# Side-chain substitutions in a minibinder against GemA

A lysine projecting from a helix near the C-terminal end of the target, the GemA protein of Pseudomonadota, distinguished this site: it hydrogen-bonded to the backbone of the starting minibinder while aromatic side chains lay against it. Every structure and binding effect described here was predicted by computation, not measured.

Target sequence: MPRNPSLAKIHIAKKELGLDDETYRAMLQQHGGVTSSKDLTPLGAARVLQHLEKSGFKPKVKASYGKRPNPPARRAALIRKIEAQLTHAGRPWSYADAMAQRMFKIVKVDWLDEEQLGKIVAALAIDAKRHPAQGQRETDG

Starting binder sequence: SDEDEELSPEEERIMRRFMRYFRKFMRRVLENEDDDGAAAFSALSEEEMNKMVDLFELIRANPKMFDYYNAFPSDAYEQ

The predicted pose of the binder on its target:
């Protein structure tokens, strides 16, 4: 099902490159051997993505969320914010690791890039809004 | 088929609105207005945060949209 990150990347690439359906399906047939992306094998998906990259699609790694000048400092700041969020919510670090596993299939937050870390910070903020206090989770209504 | 795998116009609108709040949220979090987790809780107004939460709930409830959210670079289409 749509838990395959390669399929999402292929669809994002279709949109960014402005491919119409005819061109898109011809590409899937020629490089992936299928008429629908959902039928791609992992190897077929890799070949399609390789072709899309040659055609101008560049999976972008963006590390520019703020004014900090260097990526290690920004990364460390995001880690500290996650730590503070967990402390305020009364949750262990393994809570954030579980989020990373669910969202990105990456077992440790420490292995996430800055984009993914930002998504964890946002997810923890959303979680805190839905669960305003640790001791009041048990109200049930 | 592949049309089921693409975001509908309504789903794209929801995603675009969420991404606008998400980028604002992240910019404020990273600008070091506050060096601890409190900055994350106050980066948006309560009303803005509620809207971001509502939009995220729609995204999270739809596995297709959630895949896009997880794979989508925050600024891929803004340049």
């Amino acid at each position: 099902m749509p838990r395959n990150p390669s399929l999402a990347k292929i669809h994002i690439a279709k949109k960014e490159l402005g491919l119409d359906d005819e061109t898109y399906r011809a590409m899937l047939q020629q490089h992936g051997g299928v008429t629908s992306s959902k039928d791609l094998t992992p190897l077929g998906a890799a070949r399609v993505l390789q072709h899309l990259e040659k055609s101008g699609f560049k999976p972008k790694v963006k590390a520019s969320y703020g004014k900090r000048p260097n990526p290690p400092a920004r990364r460390a700041a995001l880690i500290r914010k996650i730590e503070a969020q967990l402390t305020h919510a009364g949750r262990p670090w393994s809570y954030a690791d579980a989020m990373a596993q669910r969202m990105f299939k990456i077992v440790k937050v420490d292995w996430l890039d800055e984009e993914q870390l930002g998504k964890i910070v946002a997810a923890l903020a959303i979680d805190a809004k839905r669960h305003p206090a640790q001791g009041q989770r048990e109200t049930d209504g | 088929s592949d049309e089921d795998e693409e975001l509908s116009p309504e789903e794209e609108r929801i995603m675009r609105r969420f991404m606008r709040y998400f980028r604002k949220f992240m910019r404020r979090v990273l600008e070091n207005e506050d060096d601890d987790g409190a900055a994350a809780f106050s980066a948006l107004s309560e009303e803005e945060m509620n809207k971001m939460v509502d939009l995220f709930e729609l995204i999270r409830a739809n596995p297709k949209m959630f895949d896009y959210y997880n794979a989508f670079p925050s600024d891929a289409y803004e340049q």

That lysine was target K119. The 79-residue binder had four helices, and each mutant was made from the best design so far, termed the parent.

## E12->R/L30->K/A71->D

Engineered into the parent, E12->R/L30->K/A71->D was predicted to loosen binding. Binder E12 had formed a salt bridge with target K15, L30 had rested on target Y65 and L78, and A71 had been peripheral. The mutant could not be placed reliably, so charge repulsion and the loss of hydrophobic packing remained only possible causes.

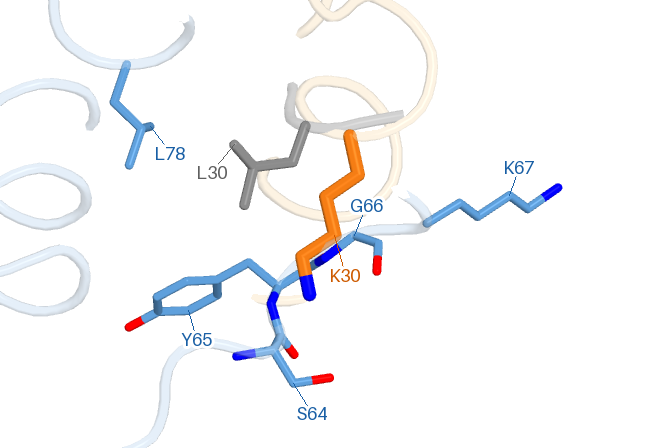
L30->K overlaid on the parent's pose near target Y65 and L78, with the old side chain gray, the new one orange and target residues blue. Dashes in these pictures mark polar contacts in a single prediction; the text counts only contacts that most of the models share.

## F72->I

Predicted binding of the F72->I mutant was greatly improved, and it became the parent. This binder loop residue kept its backbone hydrogen bond to target K119 but gave up packing against target I12. A smaller side chain may have fitted more easily, although the contacts did not explain the gain.

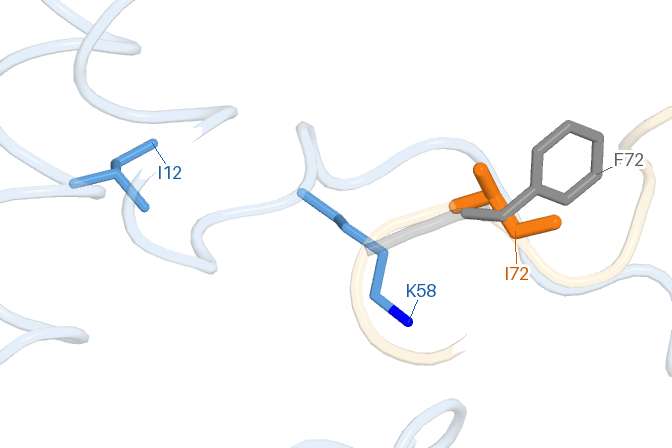
F72->I beside target I12 and K58.

## F41->Q

Set against the parent, F41->Q was computed to bind far less well. The phenylalanine in binder helix 2 had lain against target H88, whereas glutamine found no lasting partner. A flexible polar amide was probably a poor substitute for the ring's broad nonpolar face.

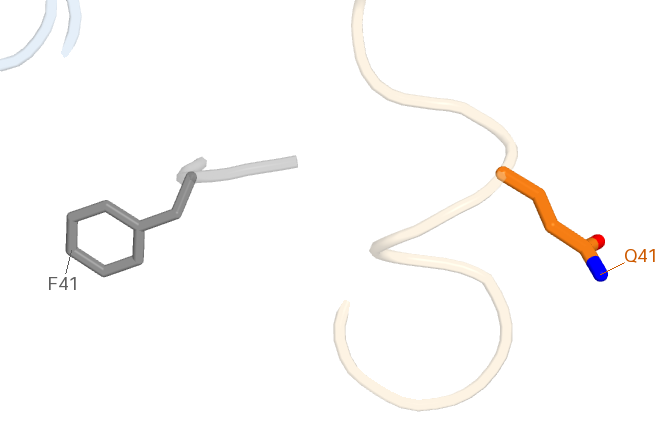
F41->Q, with the parent overlaid on the mutant's pose.

## R60->S/N70->W/I72->Q

Evaluation of R60->S/N70->W/I72->Q predicted a much looser binder than the parent. Serine removed a positive charge from beside target R130. However, W70 lost asparagine's hydrogen bond to the target M103 backbone, Q72 lost the backbone bond to target K119, and the pose shifted. A new backbone bond from W70 to that lysine apparently did not compensate.

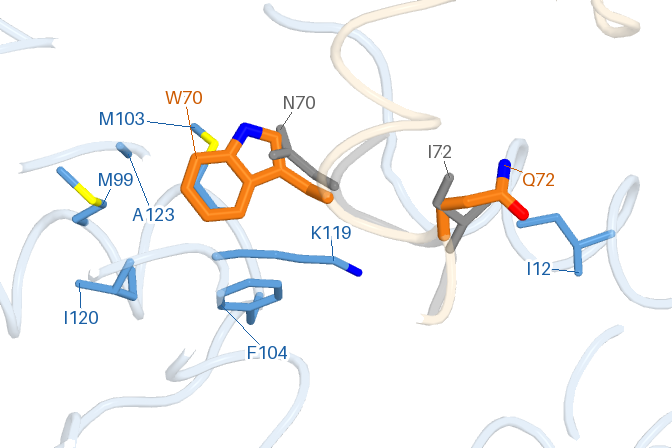
N70->W/I72->Q near target M103, F104 and K119, with the parent overlaid on the mutant's pose.

## S74->A

In simulations of the complex, S74->A bound far less favorably than the parent. The loop serine had packed against target E115 and bonded to it through its backbone, while alanine only grazed it. Binder F18 also left target I126, so the penalty may have reflected changes beyond the loop.

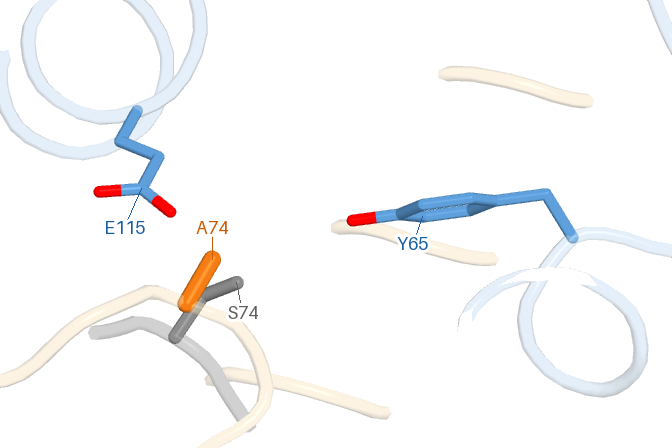
S74->A near target Y65 and E115, with the parent overlaid on the mutant's pose.

## Y69->P

Y69->P was flagged for a large predicted loss of affinity. Tyrosine in binder helix 4 had met target K119 through both packing and a backbone hydrogen bond, and the mutant had no dependable pose. Proline removed the ring and may also have distorted the helix presenting that backbone.

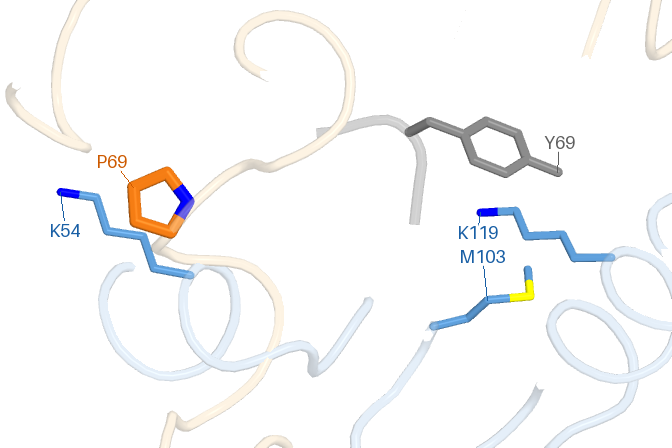
Y69->P overlaid on the parent's pose near target M103 and K119.

## F18->D

Introduced into the parent, F18->D was predicted to weaken binding severely. F18, in binder helix 1, had leaned on target I126, and no convincing complex emerged with aspartate. A carboxylate would suit that hydrophobic neighbor poorly and might also disturb the binder's own packing.

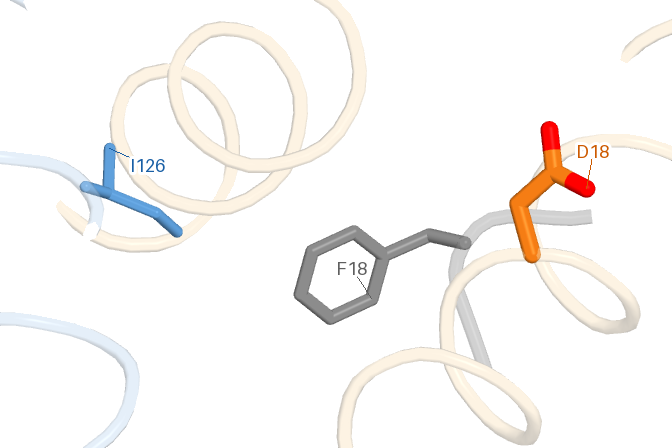
F18->D overlaid on the parent's pose beside target I126.

## D35->P/D36->L/Y69->F

Modelled binding of D35->P/D36->L/Y69->F was impaired. Both loop replacements merely brushed the target, and F69 retained tyrosine's interactions with target K119. Despite some gains elsewhere, binder F18, F22 and F25 lost contact with target I126, G118 and V121, respectively, suggesting that helix 1 sat less well.

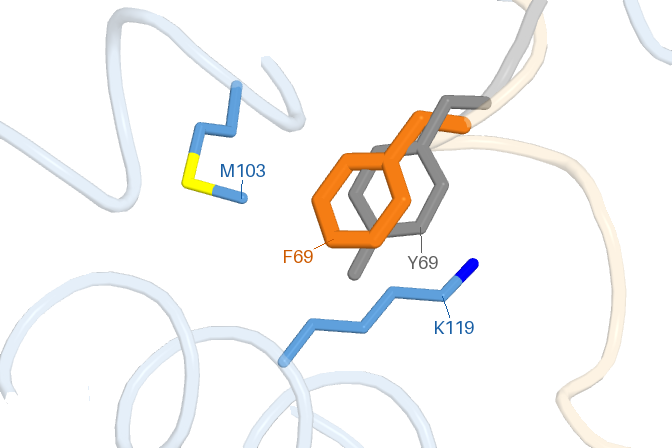
Y69->F near target M103 and K119, with the parent overlaid on the mutant's pose.

## E5->F/V53->A/F56->W

Compared with the parent, E5->F/V53->A/F56->W showed superior predicted binding and was carried forward. In the binder's N-terminal loop, E5 had lacked a stable partner, whereas F5 lay against target L7, H11 and K38. In helix 3, W56 stayed on target I126, and the smaller A53 kept only target R130, which gained a salt bridge from binder D54. Either added nonpolar contact or better charge pairing could have contributed.

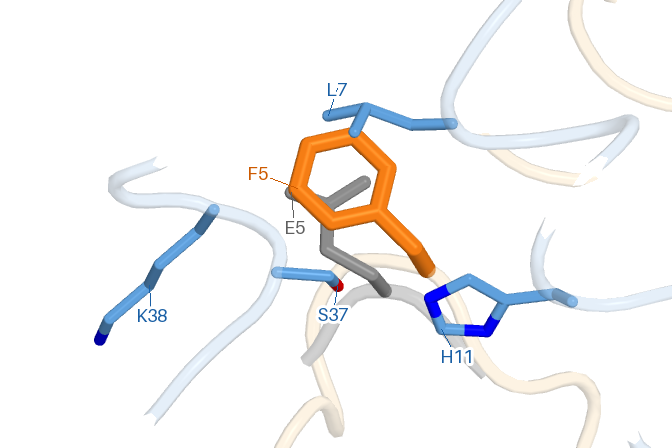
E5->F near target L7, H11 and K38, with the parent overlaid on the mutant's pose.

## D36->S/G37->A/A40->I

D36->S/G37->A/A40->I yielded a binder predicted to be tighter, which became the parent. S36 remained marginal, but in binder helix 2, A37 reached target H88 and I40 met target K81 and Q85, where their predecessors had made little contact. The added carbon plausibly filled space along this target helix. Binder D35 also gained a salt bridge with target R80.

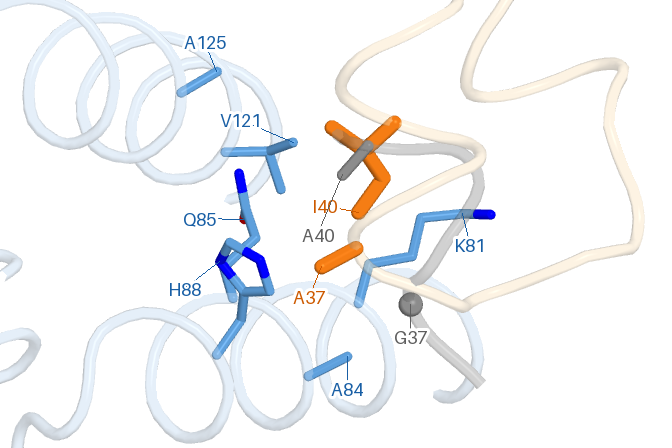
G37->A/A40->I beside target K81, Q85 and H88.

## S74->A in the updated parent

Simulated in this background, S74->A bound about as favorably as the parent, which was retained. Alanine lost serine's hydrogen bonds to target E115 but settled against target Y65, as did binder M26. This packing may have offset the loss, and the contrast with the earlier test showed that the mutation's predicted cost depended on its background.

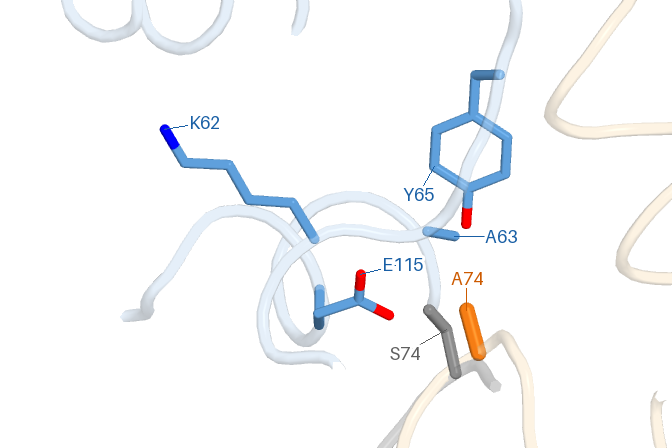
S74->A beside target Y65 and E115.

## F22->S/L30->W/A71->E

The computation flagged F22->S/L30->W/A71->E for a steep drop in affinity. Binder F22 had covered target G118, K119 and A122, and L30 had met target Y65 and L78. The mutant adopted a different pose, with S22 at target P42, W30 among residues including target L49 and P59, and E71 still peripheral. Removing one ring and adding a bulkier one may have spoiled the fit of helix 1.

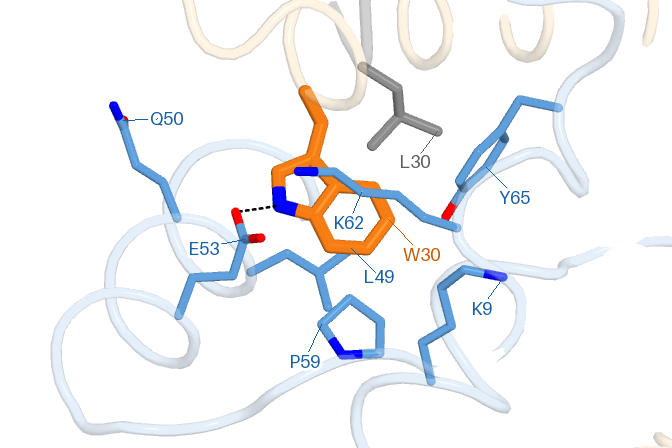
L30->W near target L49, E53, P59 and Y65, with the parent overlaid on the mutant's pose.

## A37->H

Built into the parent, A37->H was predicted to preserve binding and was not kept. Histidine touched target H88 as alanine had, while binder F41 lost that contact and gained one with target K129. The larger residue seemed to redistribute packing without improving it.

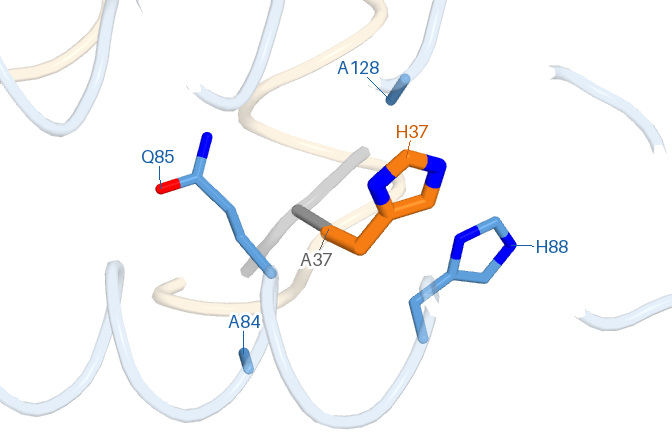
A37->H beside target A84, Q85 and H88.

## F22->Y/N50->D/Y69->W

In predicted binding, F22->Y/N50->D/Y69->W was essentially unchanged, so the parent stood. Y22 added hydrogen bonds to the target backbone at G118 and K119, D50 exchanged a hydrogen bond for salt bridges with target K129 and R130, and W69 still engaged target K119. The new polar interactions may only have repaid the cost of shedding water.

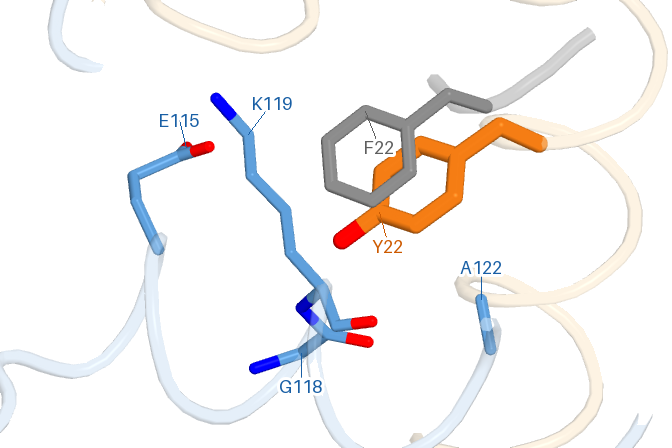
F22->Y beside target G118, K119 and A122.

## E12->D/D54->L/A76->I

Set against the parent, E12->D/D54->L/A76->I was far inferior in computed binding. Binder E12 and D54 had formed salt bridges with target K15 and R130, and A76 had touched target I12. Shortening one acid, removing the other or crowding the loop could each have mattered, but no trustworthy pose was available to examine.

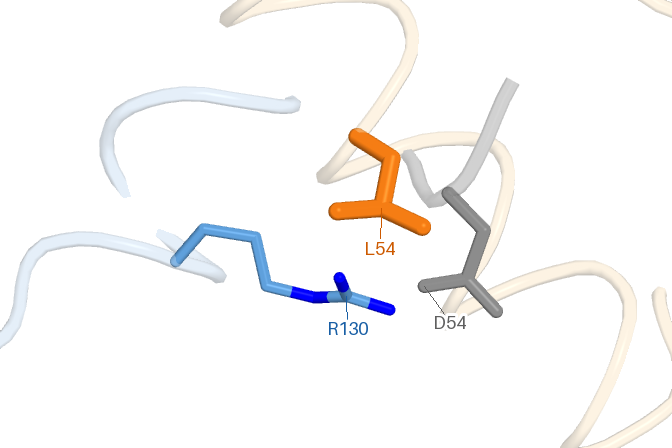
D54->L overlaid on the parent's pose beside target R130.

## F22->Y/I72->A/S74->Y

F22->Y/I72->A/S74->Y gave a binder expected to be about as tight as the parent, and it was not adopted. Y22 preserved the ring's packing, A72 left target A8, and Y74 traded a side-chain hydrogen bond for contact with target K62. Binder positions 72 and 74 kept their backbone bonds to target K119 and E115, which perhaps explained the tolerance.

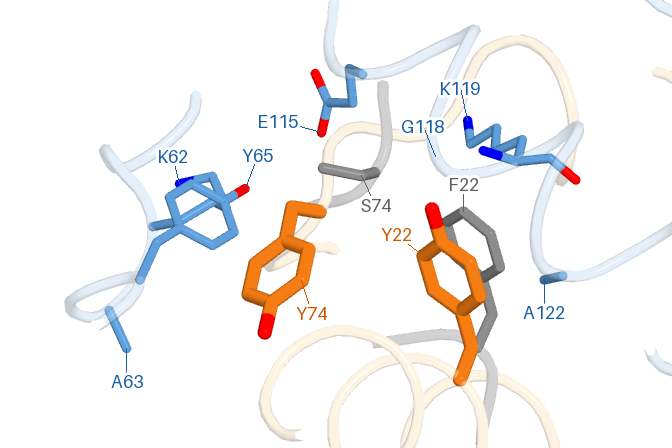
F22->Y/S74->Y near target K62, E115, G118 and K119.

## E3->Y/F18->I/F25->Y

In simulations, E3->Y/F18->I/F25->Y bound much less favorably than the parent. Binder E3 had bonded to the backbone of target S37, F18 had by now only skimmed target I126, and F25 had covered target V121, A122 and A125. A hydroxyl might have been unwelcome on that nonpolar patch, but the pose was uncertain and no mutation could be singled out.

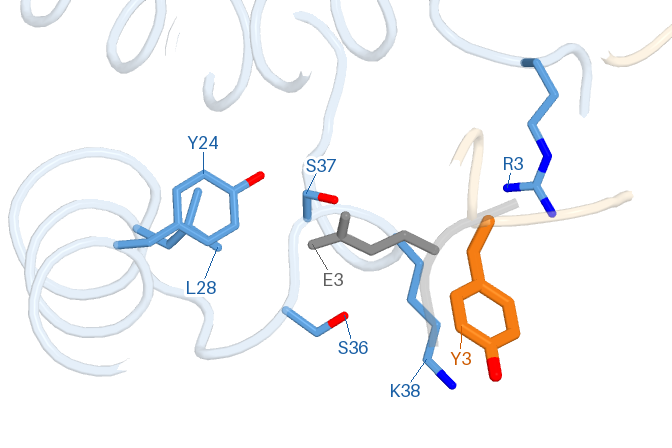
E3->Y overlaid on the parent's pose near target Y24, S36 and S37.

## M49->F

M49->F was flagged as probably neutral for predicted affinity and was not retained. Methionine in binder helix 3 had spanned target A125, I126 and K129. Phenylalanine lost the isoleucine contact, and binder N50 lost its hydrogen bond to the lysine. The position appeared to accept either hydrophobic shape.

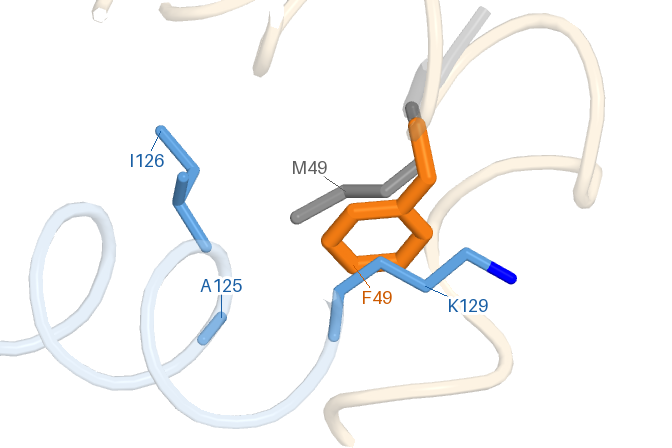
M49->F beside target A125, I126 and K129.

## The resulting design and the preferences of GemA

The best design carried E5->F/D36->S/G37->A/A40->I/V53->A/F56->W/F72->I. It had a confidently modelled interface and far better predicted binding than the start.

Final binder sequence: SDEDFELSPEEERIMRRFMRYFRKFMRRVLENEDDSAAAIFSALSEEEMNKMADLWELIRANPKMFDYYNAIPSDAYEQ

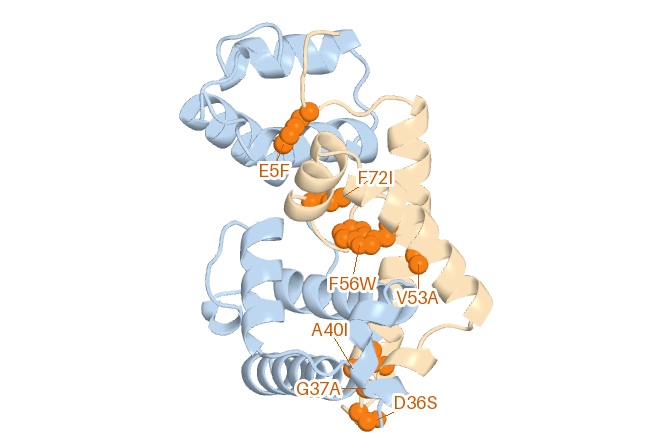
The final complex, with the target pale blue, the binder pale orange and side chains differing from the start as orange spheres.

The predictions favored hydrophobic coverage of the target helix from G118 to A128 by binder F22, F25, F41, M49 and W56, with L30 on target Y65 and L78. They also favored an aromatic residue at binder position 69 and isoleucine over phenylalanine at 72, both offering backbone to target K119. Nonpolar residues at binder positions 5, 37 and 40 accompanied gains, though only within combined mutations. Around this core, binder E12, D35, E46 and D54 paired with target K15, R80, K129 and R130, respectively.

The clearest changes to avoid in the binder were aspartate at 18, glutamine at 41 and proline at 69, while alanine at 74 was costly in one background only. Combinations that replaced L30 or altered the acids at 12 and 54 were also disfavored, and extra polar contacts did not ensure tighter predicted binding.